Client: The target is 30S ribosomal protein S23 from Bacillaceae, and the binder is a nanobody.

Target sequence: MQLTKKDVSNPREQEVYKRALRFRRDIYAIVKDFPKIEKYNMCDQMRRASASVPANFSEGYRNHYYGKERDRLNTALGSTAEIQAFLDMAIMENYISEEQYRKLDDDAEVIFGILLARIKEIDKVLEKEGQGEEE

Starting binder: EVQLVESGGGLVQPGGSLRLSCAASGYTFSIKATGWYRQAPGKGREFVAAIRWNGATAYADSVKGRFTISRDNSKNTVYLQMNSLRAEDTAVYYCAARLSPDYGKPYWGQGTQVTVSS

This is the structural model for those sequences.
Amino acid sequence: MQLTKKDVSNPREQEVYKRALRFRRDIYAIVKDFPKIEKYNMCDQMRRASASVPANFSEGYRNHYYGKERDRLNTALGSTAEIQAFLDMAIMENYISEEQYRKLDDDAEVIFGILLARIKEIDKVLEKEGQGEEE
Amino acid sequence: EVQLVESGGGLVQPGGSLRLSCAASGYTFSIKATGWYRQAPGKGREFVAAIRWNGATAYADSVKGRFTISRDNSKNTVYLQMNSLRAEDTAVYYCAARLSPDYGKPYWGQGTQVTVSS
């Protein structure tokens, strides 16, 4: 059974959304300097993953159902983690500097933490509804 | 001293499978990330797949759905299962790893040859 959300608000005012847009911009910028062999490989993958984060957050935030929001948040969470794996590989080949790596990895960790916290909040809401439906 | 040793390469027909191994020795705790790159003759080294200490993975689009990276922490070994191999997968495959503490230089293996040919 899908529990509905009382209010469907604008995601553009949420801090995590703003952070995700800046993160996407930064990823798009740094991949421009990667070697040509990665242009349609790591670069494309990193762009798509970074764009996925704000898109899935927004879709979930505006969704009428808590369960559907949770699914979108989990996809955004996974994309954030995937970008961190790409960043680890990029620094291994010196495609990015240690300074760039630390900033971007730190930014991703913040986004990850906010997304996970919202997922946990939704889990508590869904747990309470399941208990309340015993009648 | 940390060493990475790749194994499992060889000659295989199109559509076949191979499993590459990357065994770490000399420093077995605190591997932060391990991944695979490949280099075909006359080309630069390109990303293939990665796995982080927390299990997060990333793949090149060209291998997604065909290759699977995994880790066995008890053996300090990372695997690359390569299915549905194609001629364009022919390359020397290199394992690379970053260890803790966070800012150490990466370690690279010597590479293992994978040849996909009829």

How does it sit?

Consultant: All structures and outcomes here are computed, with no experimental confirmation. Numbering runs sequentially along each chain, not by an antibody scheme. The binder lies against a mostly helical surface. Its framework Tyr37 and Phe47 pack on target Met89, while Arg98, Pro106 and Trp108 gather around target Met92. Binder Arg52 forms salt bridges with target Asp88 and Asp105, binder Arg45 with Glu93, and binder Asp61 with Arg48.

Client: Does K32L+G35T leave binding unchanged?

Consultant: No, predicted binding falls sharply. In the binder's CDR1, Lys32 has no steady contact and Gly35 grazes target Met89. The candidate has no reliable pose. Threonine may crowd Met89, but either substitution could be responsible.

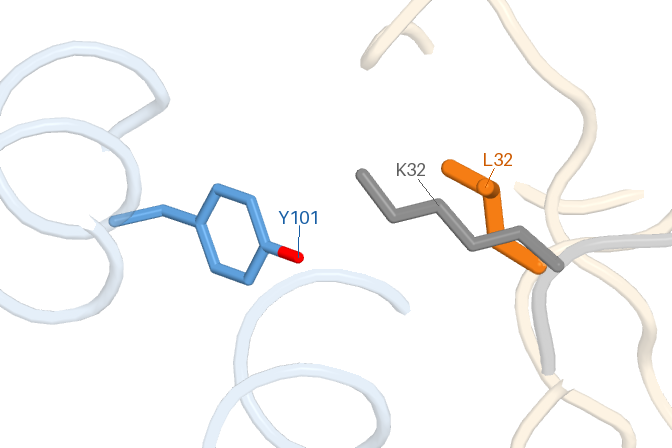
K32L overlaid on the earlier pose near target Tyr101, with the old side chain gray, the new one orange and target residues blue. Throughout, dashed lines are the polar contacts of just the one model drawn; the text goes by what most predictions agree on, which may be fewer bonds.

Client: Does K105F make the binder stick better?

Consultant: No, it makes predicted binding far worse. Binder Lys105 in CDR3 has no lasting contact with the target, yet phenylalanine leaves the placement uncertain. The contacts do not explain why.

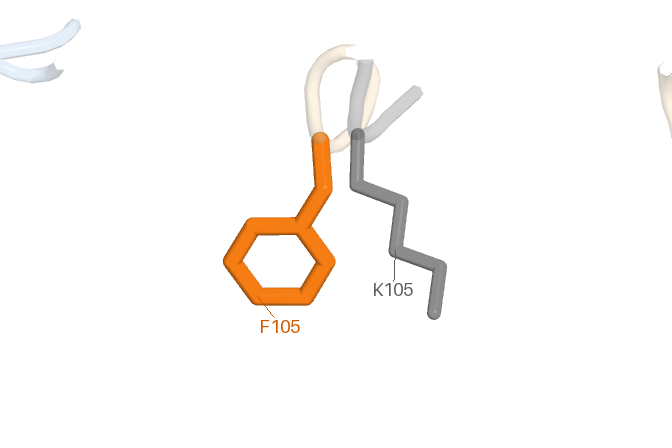
K105F overlaid on the earlier pose, with no target residue close enough to draw.

Client: Is A58W tolerated without loss of affinity?

Consultant: No, much of the predicted affinity is lost. Binder Ala58 in CDR2 rests against target Phe86, and with tryptophan no dependable complex emerges. A space that suits a methyl group probably cannot take a double ring.

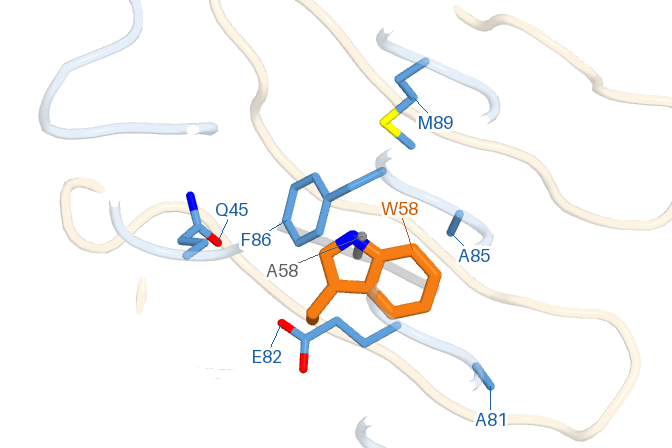
A58W among target Gln45, Ala85, Phe86 and Met89.

Client: Could A96N give a tighter hold?

Consultant: No, the modelled hold is far looser. Binder Ala96, at the base of CDR3, just brushes target Met92. Asparagine gives no settled pose, perhaps because a larger, polar group is unwelcome beside that greasy side chain.

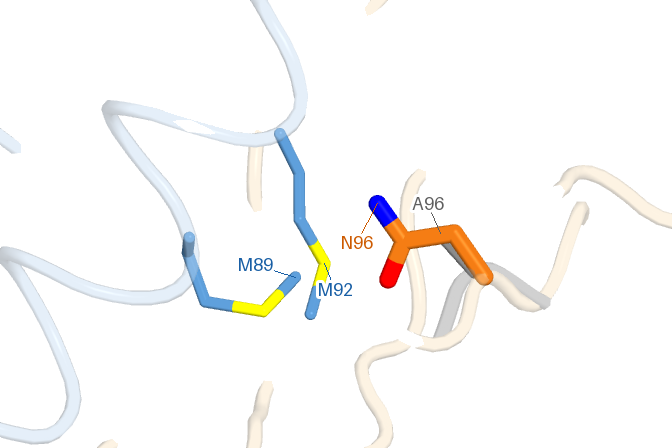
A96N overlaid on the earlier pose beside target Met89 and Met92.

Client: Does G35R weaken or strengthen the grip?

Consultant: It greatly weakens the predicted grip. Binder Gly35 lies at the edge of target Met89, and the arginine candidate cannot be placed with confidence. A long, charged side chain likely finds no room there.

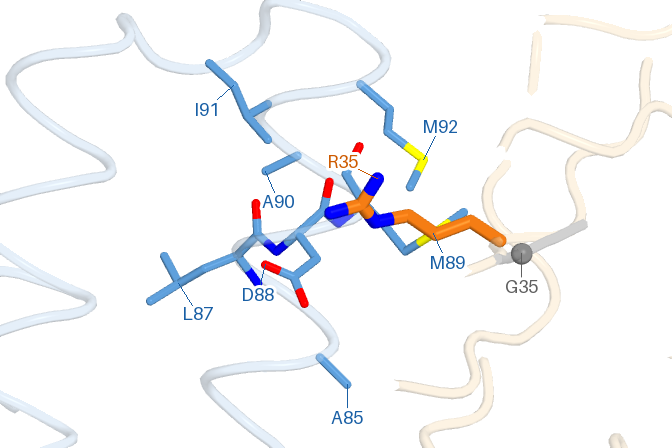
G35R overlaid on the earlier pose near target Asp88, Met89 and Met92.

Client: What does Y59L do to affinity?

Consultant: It raises predicted affinity, and this candidate becomes the baseline. Binder position 59 in CDR2 hydrogen-bonds to target Gln45 through its backbone, so leucine keeps that bond without the aromatic ring. Binder Asp61 also comes close to target Asp44, a pairing of like charges. Neither observation accounts for the gain.

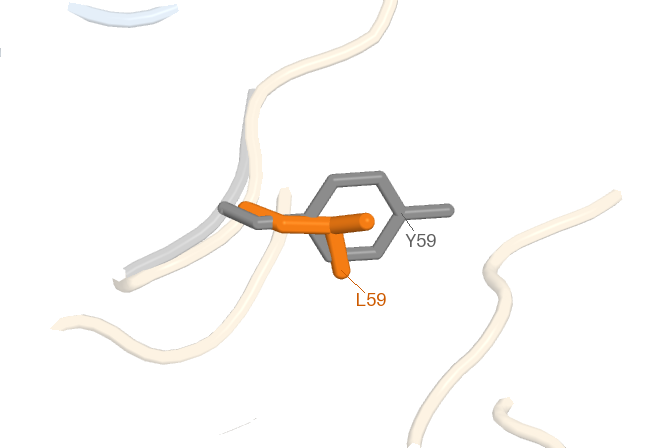
Y59L, with no target residue near enough to show.

Client: Does R98Y leave binding unchanged?

Consultant: No, predicted binding goes down. In the baseline, binder Arg98 in CDR3 packs against target Ile91, Met92 and Tyr101. Tyrosine keeps these and adds Asp88, while binder Pro101 reaches target Glu98, Tyr101 and Arg102. Broader contact does not help, possibly because arginine's positive charge suits the acidic surroundings better.

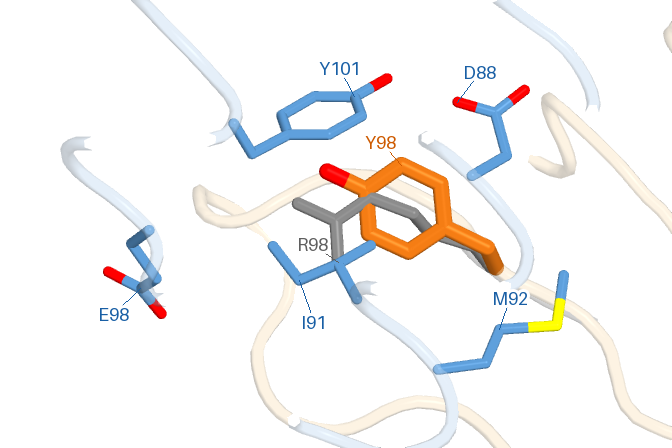
R98Y with target Asp88, Ile91, Met92 and Tyr101.

Client: Does A33E+T34H make it stick better?

Consultant: No, binding is predicted to be much worse. In CDR1, binder Ala33 sits against target Asp88 and Thr34 skims Met92. Once both change, the pose is uncertain. Glutamate could repel Asp88 and histidine could be too bulky, but the effects cannot be separated.

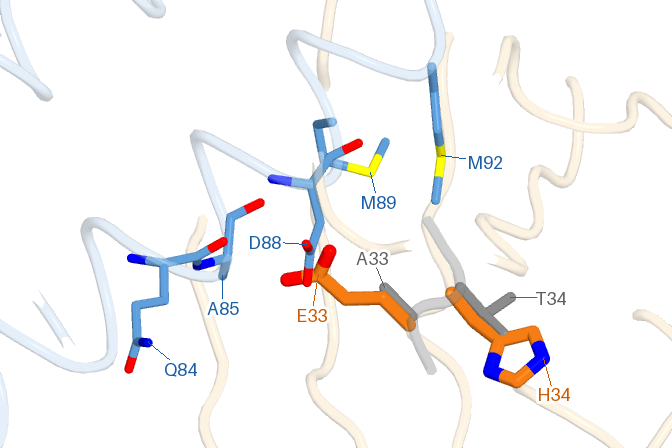
A33E+T34H overlaid on the earlier pose near target Asp88, Met89 and Met92.

Client: Is G35A tolerated?

Consultant: No, the predicted loss of affinity is large. Adding just a methyl where binder Gly35 grazes target Met89 leaves no trustworthy pose. Together with the threonine and arginine candidates, this suggests that the position needs glycine's tiny size or its backbone freedom.

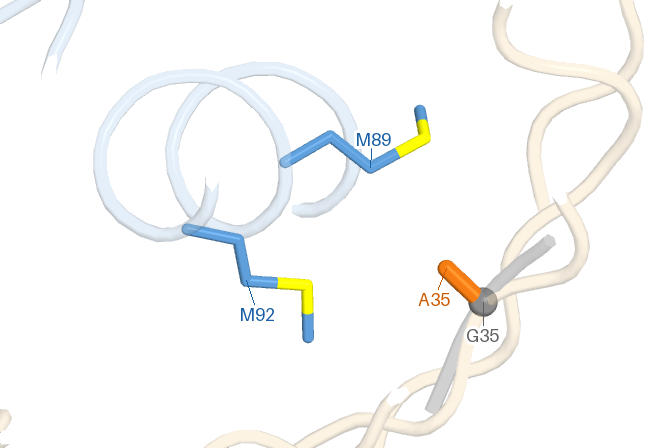
G35A beside target Met89 and Met92.

Client: Could T57K tighten the hold?

Consultant: Yes, the modelled hold is tighter, and T57K joins Y59L in the baseline. Binder position 57 in CDR2 makes only glancing contact with target Glu82 and Ala85, before and after. Lysine may complement the negative charge nearby, though no salt bridge appears to support that inference.

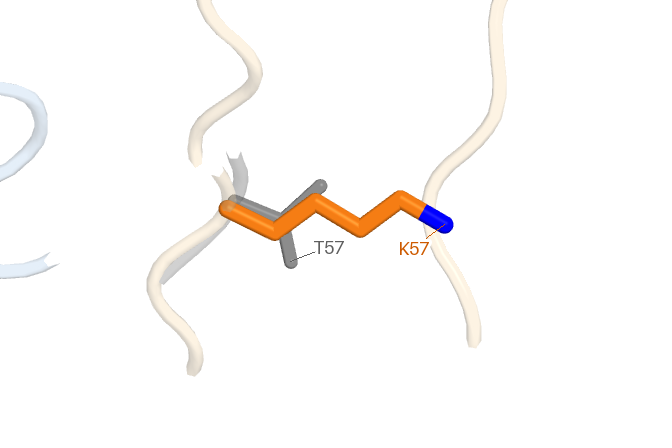
T57K, with no target residue within drawing range.

Client: Does W53Y weaken or strengthen the grip?

Consultant: Neither, the predicted grip is essentially unchanged, so the baseline keeps tryptophan. Binder Trp53 in CDR2 has no steady partner, and tyrosine only brushes target Glu109. Either aromatic seems acceptable at this rim position.

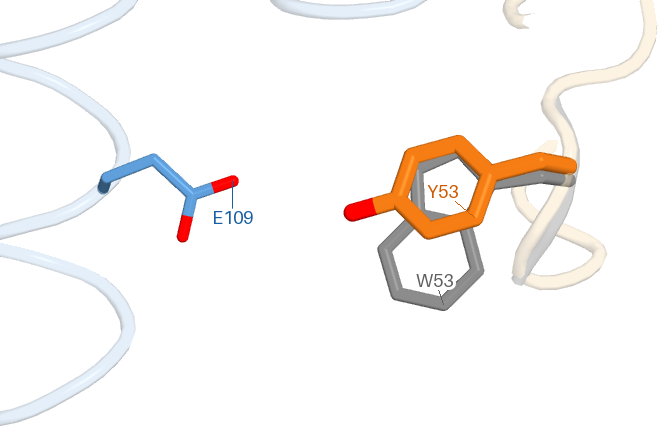
W53Y near target Glu109.

Client: What does K32H+T34S do to affinity?

Consultant: It raises computed affinity, and both substitutions enter the baseline. Binder Lys32 has by now acquired a hydrogen bond to target Tyr101 and a salt bridge to Asp105, and histidine gives these up. Binder Thr34 grazes target Met89, while serine grazes Met92 as well. Elsewhere, binder Ala50 gains packing on target Ala85 and Ala96 on Met92. Binder Lys64 is no longer near the like-charged target Arg48, and binder Arg98 loses Ile91. The binder may seat more comfortably, but neither substitution can take the credit alone.

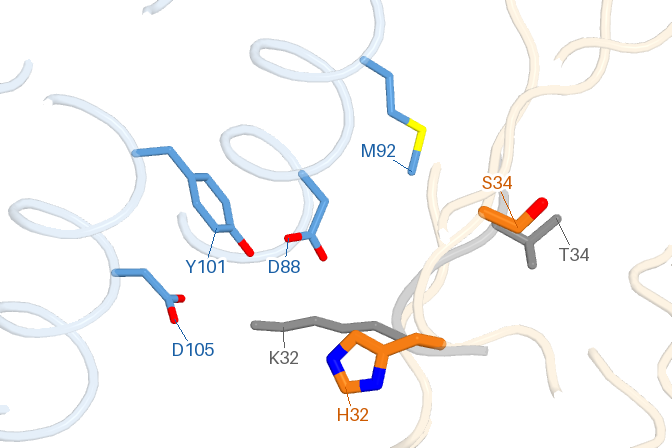
K32H+T34S with target Asp88, Met92, Tyr101 and Asp105.

Client: Does R52F+P106D leave binding unchanged?

Consultant: No, predicted binding drops steeply. Binder Arg52 in CDR2 hydrogen-bonds to target Gln84, packs on it and Ala85, and pairs with Asp88 and Asp105. Binder Pro106 in CDR3 rests on target Met92. The candidate has no convincing pose. Phenylalanine cannot form those salt bridges, and aspartate brings charge to a nonpolar contact, so either could be costly.

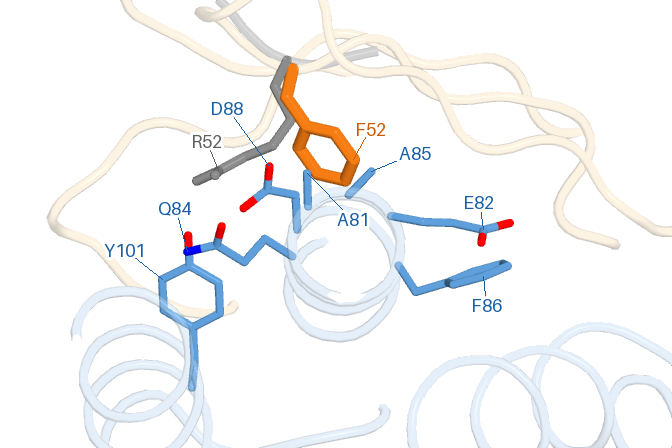
R52F overlaid on the earlier pose near target Gln84, Ala85 and Asp88.

Client: Does R98I+D102N make it stick better?

Consultant: No, it is expected to bind far worse. In CDR3, binder Arg98 lies against target Met92, while Asp102 has no consistent contact. With both replaced, the placement is unreliable. Losing arginine may matter, as R98Y suggests, but D102N could contribute.

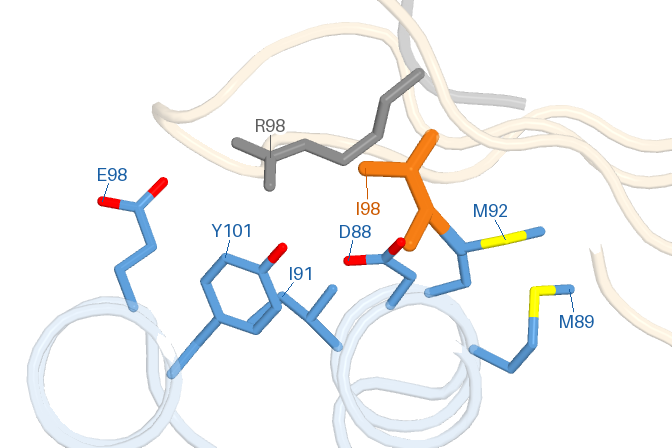
R98I near target Asp88, Ile91, Met92 and Tyr101.

Client: Is L59I+R98M tolerated?

Consultant: No, predicted affinity falls a long way. The baseline has binder Leu59's backbone bond to target Gln45 and binder Arg98's packing on Met92, whereas the candidate has no firm pose. Methionine is long and flexible like arginine but uncharged, which may be the problem. Isoleucine's branching could also disturb the backbone at 59.

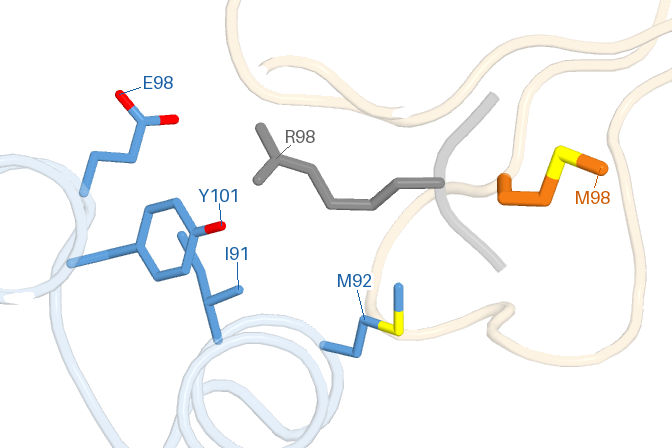
R98M beside target Ile91, Met92, Glu98 and Tyr101.

Client: Could R98Y give the current baseline a tighter hold?

Consultant: No, the modelled hold is much looser. Binder Arg98 packs on target Met92, and this time tyrosine yields no credible pose. The penalty is larger than before T57K and K32H+T34S, so a substitution's cost appears to depend on its background.

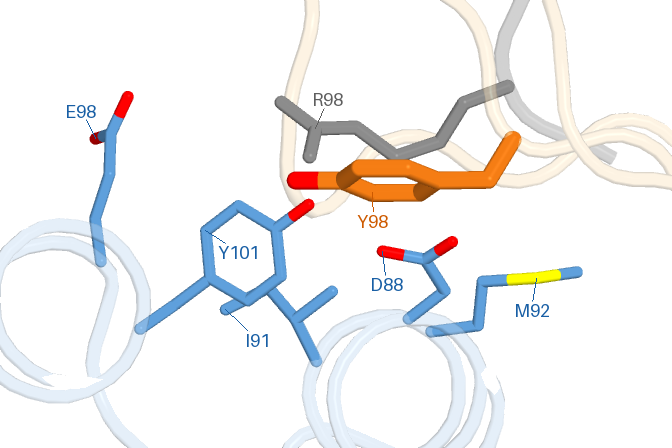
R98Y among target Asp88, Ile91, Met92, Glu98 and Tyr101.

Client: Which design comes out best overall?

Consultant: The one carrying K32H+T34S+T57K+Y59L. It is predicted to bind far better than the start, with a confidently modelled interface.

Final binder: EVQLVESGGGLVQPGGSLRLSCAASGYTFSIHASGWYRQAPGKGREFVAAIRWNGAKALADSVKGRFTISRDNSKNTVYLQMNSLRAEDTAVYYCAARLSPDYGKPYWGQGTQVTVSS

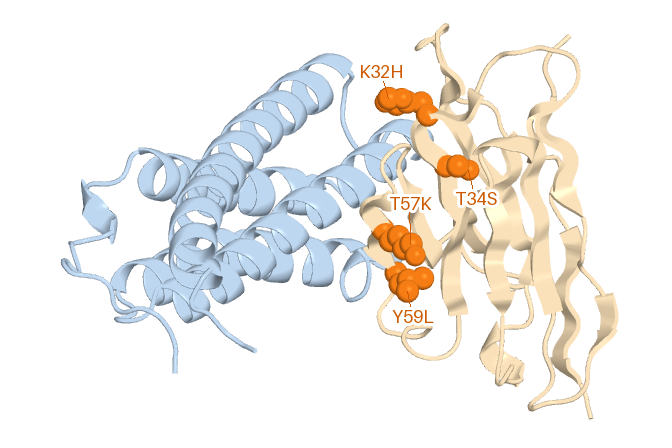
The final complex, with the target pale blue, the binder pale orange and the side chains that differ from the start as orange spheres.

Client: What does this target want from a binder?

Consultant: The predictions favor nonpolar packing around target Phe86, Met89 and Met92. Binder Tyr37, Phe47 and Trp108 supply aromatic surfaces, joined by Pro106 and small alanines at 50, 58 and 96. Around that patch, they favor complementary charges: binder Arg52 with target Asp88 and Asp105, binder Arg45 with Glu93, and binder Asp61 with Arg48. These framework contacts come from the modelled pose and are not probed by substitution.

They also favor keeping binder Gly35, Arg98 and Lys105, although the role of Lys105 is unexplained. The gains come at positions with light or backbone contact: Lys57, Leu59, and His32 together with Ser34. The things to avoid are a side chain at 35, bulk at 58, a polar amide at 96 and an uncharged residue at 98. With less certainty, since they appear only in paired substitutions, avoid acids at 33 and 106 and the loss of Arg52.